The target was plethodontid modulating factor: MAKFLALLLTTAAALGLVQAQCPANAVLCGTTIVDTLQCAPEGSLVFITPAGNDPRNCAFHTNEDGLPQGRGAFCCAEGRCFQNGLQASCD

The starting binder was a 119-residue nanobody: EVQLVESGGGLVQPGGSLRLSCAASGRTFSFDYFGWFRQAPGQEREFVALIKSDGSKIDYSDSAKGRFTISRDNAKNTVYLQMNSLKPEDTGVYFCAAKNDYVPDFNYWGQGTQVTVSS

Modelled complex:
């Protein structure tokens, strides 16, 4: 909790905005990205989400700069993407 | 064949405004989402704004919130990005994007329009 909160605040404060960089080289649920960490806007995930899926129900790899990628993304049933540390899985 | 053509870029002073347009043409105009991205030299393409075709969703990057407005004119198959209070860090090539949820991996990108904010 405290580690993620501190990361979220430092990036945004430097740019005069409240938004942190996502953890690099991780697999993150869309809910983790958008709601928990607030490290990327939902709109940025829409264009990398497999067609017909809600980004919040999908898991995305982040690259070495912490940017969510479409390569290797997978989608779960509604409400079934679960985050465990820096790894995500469908229930 | 679907084509996205951006226009409206240019050189503007800090604090100025620009309105970008993205005209979509082709056999079918049934995209579910339109978006704007930008890319500065040596950097990855960065999300700016998104609008859902039915108007039910609009989203912005933190850097765009409060300064930029995305809108759509369905009759003209055109998406706009109104950019106000421009800053030097907004400099870059702005790309329009469109996504169709019926066909997997079917994202379209325009060629980009240059925006330069400098004194």
């Amino acid at each position: 909790m405290a580690k993620f909160l501190a990361l979220l605040l430092t990036t945004a404060a430097a740019l005069g905005l409240v938004q942190a960089q996502c953890p690099a080289n991780a697999v993150l649920c869309g809910t983790t990205i958008v709601d928990t960490l607030q490290c990327a806007p939902e709109g940025s995930l829409v264009f990398i989400t497999p067609a017909g899926n809600d980004p919040r129900n999908c898991a995305f790899h982040t690259n070495e700069d912490g940017l969510p990628q479409g390569r290797g993304a997978f989608c779960c049933a509604e409400g079934r993407c679960f985050q465990n540390g820096l790894q995500a899985s469908c229930d | 064949e679907v084509q996205l053509v951006e226009s409206g870029g240019g050189l503007v002073q800090p604090g100025g405004s620009l309105r970008l347009s993205c005209a979509a043409s082709g056999r079918t105009f049934s995209f579910d989402y339109f978006g704007w991205f930008r890319q500065a030299p040596g950097q990855e393409r960065e999300f700016v704004a998104l609008i859902k075709s039915d108007g039910s969703k609009i989203d912005y990057s933190d850097s765009a919130k409060g300064r930029f407005t995305i809108s759509r004119d369905n009759a003209k198959n055109t998406v706009y990005l109104q950019m106000n209070s421009l800053k030097p860090e907004d400099t870059g090539v702005y790309f329009c994007a469109a996504k169709n949820d019926y066909v997997p991996d079917f994202n379209y990108w325009g060629q980009g329009t240059q925006v330069t904010v400098s004194s």

The site centred on a target helix bearing Glu42, Gly43, Ser44, Val46 and Phe47, followed by a loop from Thr49 to Gly52. All structures and binding effects described here were computed, and none was measured. Residues are numbered sequentially along each chain. Each variant was compared with its parent, the best design up to that point. The first parent, the starting nanobody, could not be placed reliably on the target.

Introduced together into CDR1, Tyr33 to Phe and Phe34 to Tyr were a predicted setback for binding. The pair moved a hydroxyl group between neighbouring rings. Neither complex was modelled well enough for contacts to explain the result.

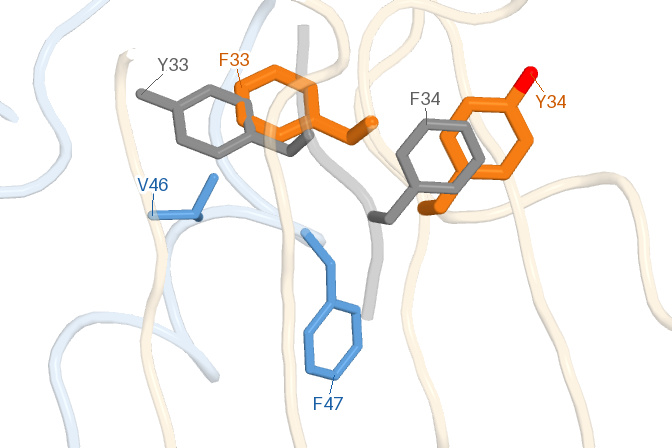
Binder Tyr33 to Phe and Phe34 to Tyr, with old side chains in gray, new ones in orange, and target Val46 and Phe47 in blue. Throughout, dashed lines are the polar contacts of just the one model drawn; some don't hold up in repeat predictions, and the text doesn't count them.

In models of the complex, the variant with Tyr33 to Glu in CDR1 and Lys57 to Thr in CDR2 bound less favorably than the parent. It lacked an aromatic ring and was more negatively charged, but its placement was also uncertain, leaving the cause open.

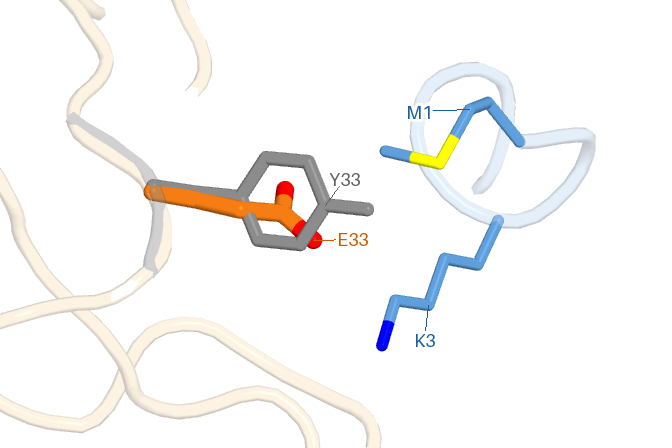
Tyr33 to Glu near target Met1 and Lys3, with the parent superposed on the variant's pose.

Phe106 to Gly, in CDR3, was predicted to benefit binding. The nanobody now took a defined position, although Gly106 made no persistent contact with the target. Removing the bulky ring may have let the loop settle against the site. This variant became the parent.

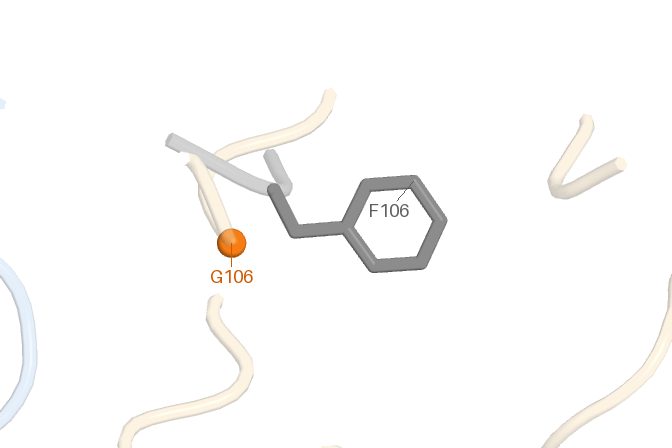
Phe106 to Gly, with no target residue near enough to be drawn.

With Leu50 to Ile in CDR2 and Val103 to Ile in CDR3, predicted recognition of the target was about equal to the parent's. Ile50 lay against target Gly43, Val46 and Phe47 as leucine had, and residue 103 still only grazed target Ala51. Binder Tyr33, Phe37 and Trp109 lost some packing on the helix at no evident net cost. The parent was retained.

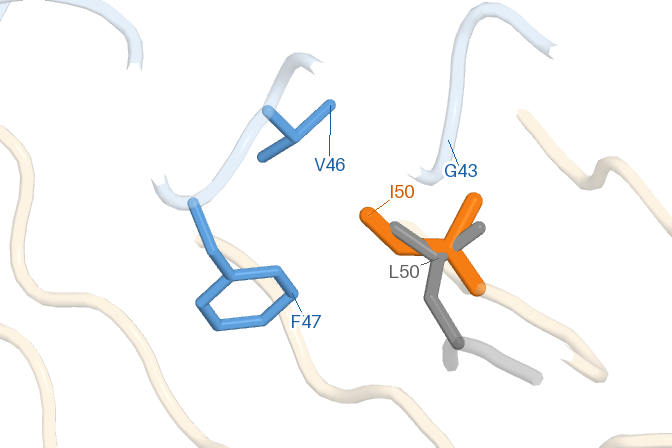
Leu50 to Ile beside target Gly43, Val46 and Phe47.

Introduced into CDR3, Lys99 to Asn set back predicted binding. Lys99 had hydrogen-bonded to the target backbone at Val46 and Thr49 while resting against Val46 and Phe47. The variant had no dependable binding mode, possibly because asparagine was too short to do the same.

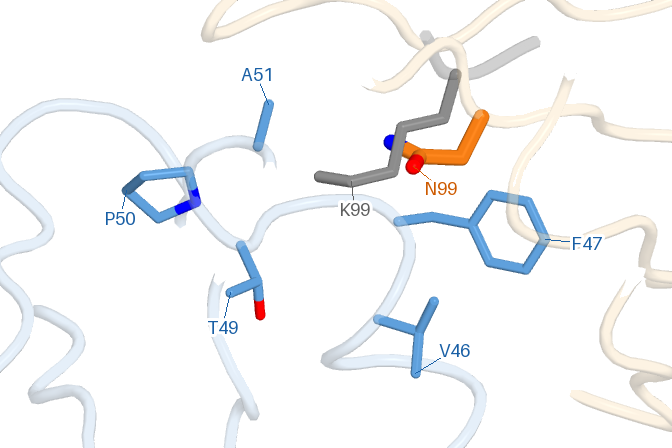
Lys99 to Asn with target Val46, Phe47 and Thr49 to Ala51.

As modelled, the CDR3 variant with Lys99 to Gln and Asn107 to Tyr bound less favorably than the parent. Besides the lysine, it replaced an asparagine that had touched target Phe47 and hydrogen-bonded to its backbone. The complex became uncertain, and the two effects could not be separated.

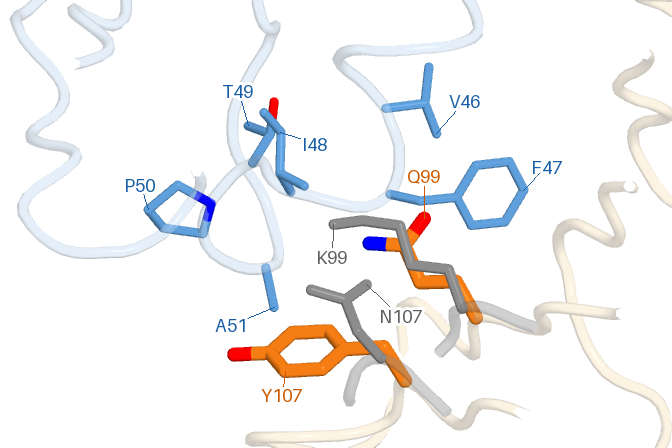
Lys99 to Gln and Asn107 to Tyr, superposed on the parent's pose, with target Val46 to Ala51.

Phe31 to Ile in CDR1, with Leu50 to Val in CDR2, was predicted to be highly beneficial for binding. Residue 31 had no lasting target contact in either form. The smaller Val50 kept target Gly43 but gave up Val46 and Phe47, and binder Tyr33, Phe37 and Trp109 also lost some packing. In exchange, binder Asp59 gained a hydrogen bond to the backbone of target Glu42 and contact with Gly43, and binder Asp101 met target Ala51. Less bulk at position 50 may have let the helix reseat, although neither substitution was tested alone. Both were carried forward.

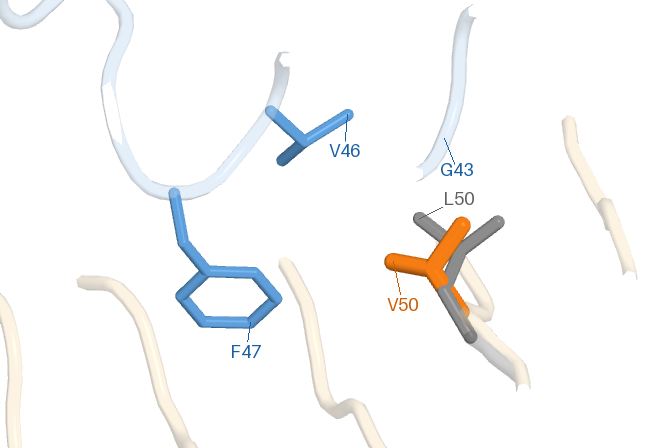
Leu50 to Val beside target Gly43, Val46 and Phe47.

In the CDR2 variant Asp59 to Glu, predicted recognition was far poorer than in the parent. Glutamate still bonded to the backbone of target Gly43 but lost the packing there and the bond to Glu42. Binder Asp101 lost contacts with target Ala51 and Gly52, and the hydrogen bond from binder Asn107 moved from target Phe47 to Thr49. One extra methylene apparently shifted the whole interface.

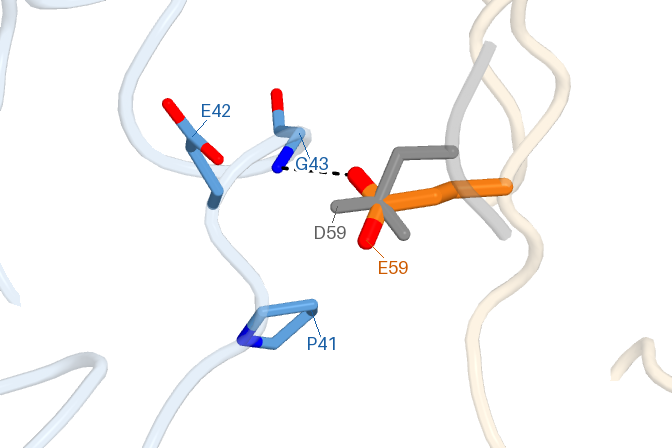
Asp59 to Glu with target Pro41, Glu42 and Gly43.

Introduced together, Lys57 to His and Val103 to Leu were a large setback for predicted binding. Lys57 had formed a salt bridge with target Glu42, whereas the shorter, mostly uncharged histidine made no stable contact. Binder Asp59 also lost its bond to the Glu42 backbone. Residue 103 still only brushed target Ala51, so the lost salt bridge was the likelier cause.

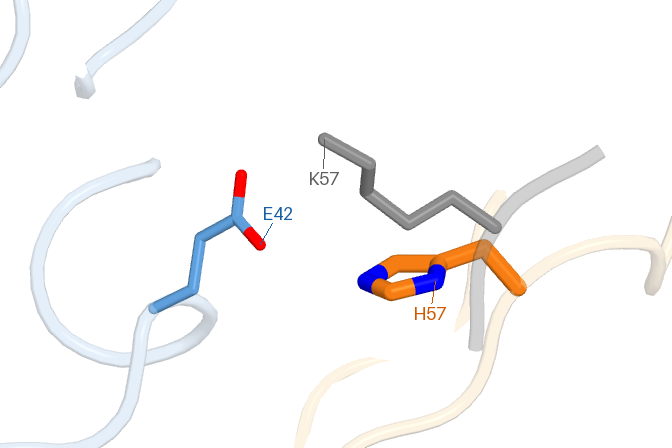
Lys57 to His with target Glu42.

In the modelled complex, the variant with Gly35 to Arg in CDR1 and Lys57 to Ser bound far less favorably than the parent. Serine could not form the salt bridge with target Glu42, and arginine added bulk and charge where glycine had just reached target Phe47. Either could explain why the variant had no well-defined placement.

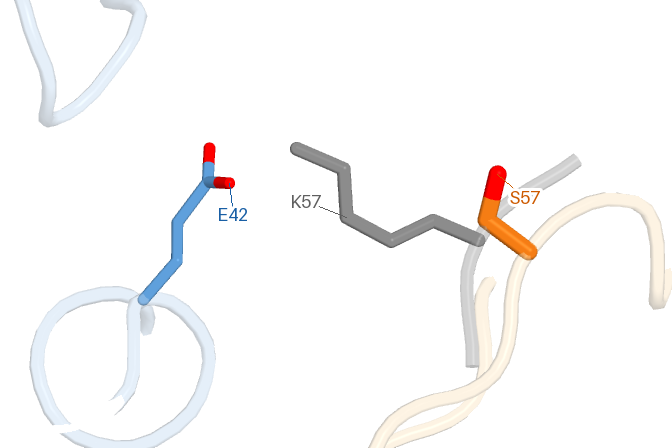
Lys57 to Ser, superposed on the parent's pose, with target Glu42.

Lys99 to Leu was predicted to be strongly detrimental to binding, and the complex was no longer well defined. Leucine offered hydrocarbon for target Val46 and Phe47 but no side-chain donor for the backbone of Val46 and Thr49. Together with the asparagine and glutamine variants, this suggested that both the reach and the charged amine of lysine mattered.

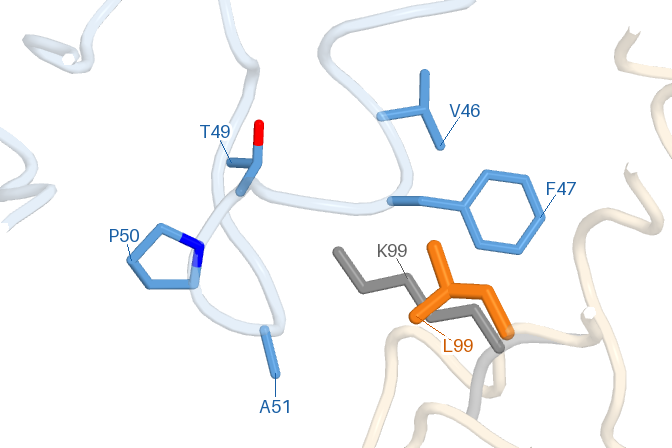
Lys99 to Leu with target Val46, Phe47 and Thr49 to Ala51.

With Asp101 to Leu in CDR3, computed recognition was much poorer than in the parent. Asp101 had rested on target Ala51 and bonded to the Gly52 backbone through its main chain and side chain. The variant could not be positioned reliably, perhaps because a nonpolar side chain suited this exposed backbone poorly.

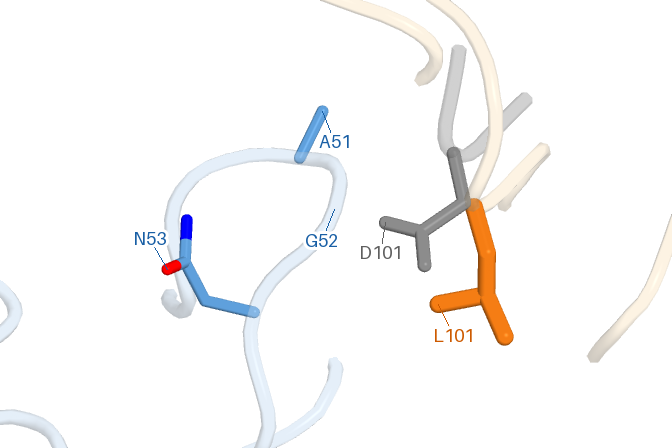
Asp101 to Leu with target Ala51, Gly52 and Asn53.

Introduced as a pair, Tyr33 to Met and, in CDR3, Ala97 to Lys were a major predicted setback. Tyr33 had lain against target Val46, and Ala97 against target Phe47. The variant had no clear binding mode. A long, charged side chain may have crowded the target's ring, though loss of the tyrosine could also have contributed.

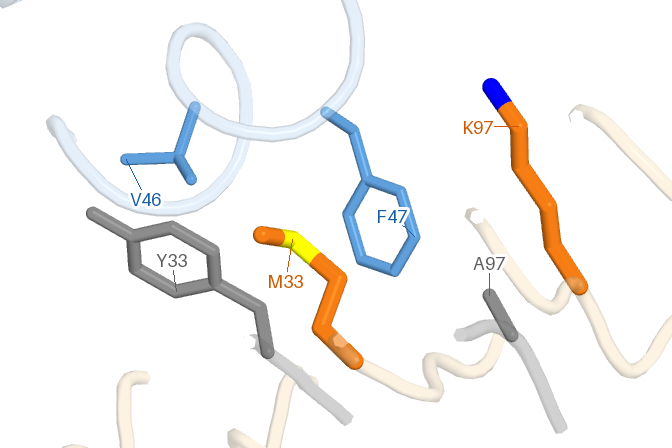
Tyr33 to Met and Ala97 to Lys with target Val46 and Phe47.

As modelled, the variant with Phe34 to Trp and Asp59 to Glu bound far less favorably than the parent. Residue 34 remained only marginally in touch with target Phe47. Glu59 again lost the bond to the backbone of target Glu42, and here its carboxylate lay near that residue's like charge. Given its earlier effect alone, Glu59 probably sufficed to explain the result.

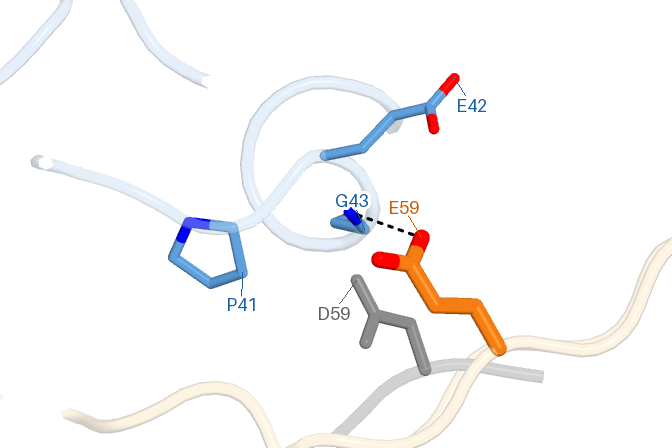
Asp59 to Glu beside target Pro41, Glu42 and Gly43.

Tyr33 to Phe with Val50 to Ile was predicted to be roughly neutral for binding. Phe33 kept target Val46 and added Phe47, while Ile50 traded target Gly43 for Val46 and Phe47. The tyrosine hydroxyl seemed dispensable in this setting, but the added hydrophobic contact brought no net gain, and the parent was retained.

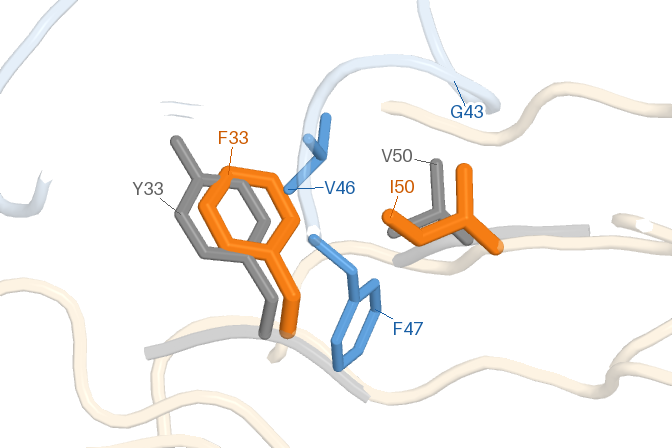
Val50 to Ile and Tyr33 to Phe with target Gly43, Val46 and Phe47.

In the CDR3 variant with Ala97 to Gly and Tyr102 to Thr, predicted recognition improved over the parent. Gly97 only skimmed target Phe47, and residue 102 had no steady partner on the target before or after. Elsewhere, binder Tyr33, Val50 and Lys57 gained packing on target Phe47, Val46 and Glu42, respectively. Removing the methyl group may have let the helix sit closer, but an indirect effect of Thr102 was not excluded. Both substitutions were carried forward.

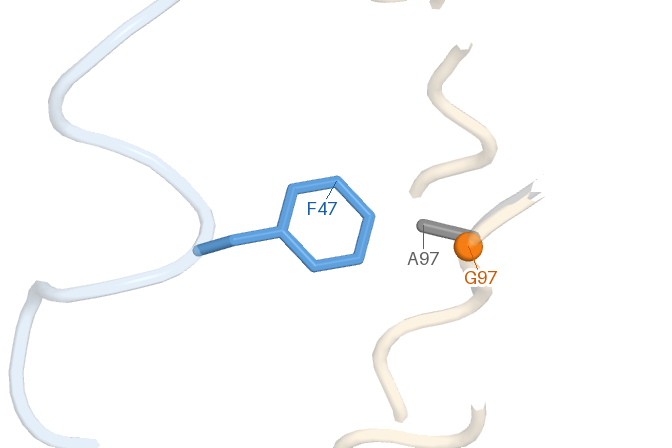
Ala97 to Gly with target Phe47.

Introduced into this parent, Val50 to Ile and Asp101 to Glu were a setback for computed binding. Ile50 added contact with target Phe47 as binder Tyr33 lost it. Glu101 kept the hydrogen bonds to target Gly52, but its packing moved there from Ala51. Since Ile50 had appeared in neutral variants, the longer acid was the more plausible cause.

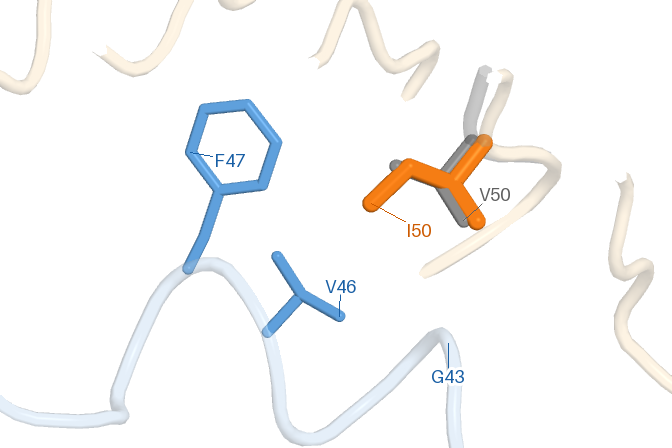
Val50 to Ile with target Gly43, Val46 and Phe47.

In models of the complex, the Tyr33 to Ile variant bound less favorably than the parent. Isoleucine still touched target Val46 and Phe47, but binder Val50 and Lys57 lost their packing on target Val46 and Glu42, and binder Glu44 lost a hydrogen bond to target Asn63. A branched side chain may have seated the helix less well than a flat ring.

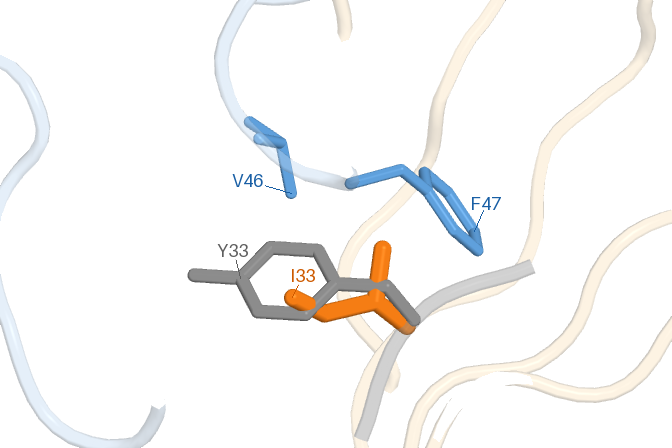
Tyr33 to Ile with target Val46 and Phe47.

The best design overall carried Phe31 to Ile, Leu50 to Val, Ala97 to Gly, Tyr102 to Thr and Phe106 to Gly. It had a confidently modelled interface and was predicted to bind far better than the starting nanobody.

Its sequence was: EVQLVESGGGLVQPGGSLRLSCAASGRTFSIDYFGWFRQAPGQEREFVAVIKSDGSKIDYSDSAKGRFTISRDNAKNTVYLQMNSLKPEDTGVYFCGAKNDTVPDGNYWGQGTQVTVSS

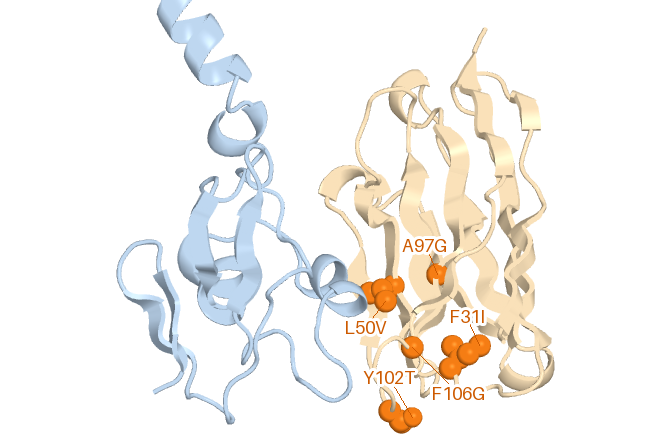
The final complex, with the target in pale blue, the binder in pale orange and side chains that differ from the start as orange spheres.

Overall, the predictions favored polar side chains of the proper length directed at the target's backbone: Lys99 for Val46 and Thr49, Asp59 for Glu42 and Gly43, and Asp101 for Gly52. Binder Lys57 paired with the charge of target Glu42, and binder Asn107 bonded to the backbone of target Phe47, although neither was varied alone. Hydrophobic cover for target Val46 and Phe47 came from position 33, preferably aromatic, helped by framework Phe37 and Trp109. The binder's own Phe47 lay against target Pro41, Gly43 and Ser44.

Around these contacts, the predictions favored less bulk: glycine at 106 and, on the evidence of paired substitutions, valine at 50 and glycine at 97. They argued against lengthening the acid at 59, replacing Lys99 or Asp101, removing the positive charge at 57 and, less certainly, placing long cationic side chains at 35 or 97 beside target Phe47.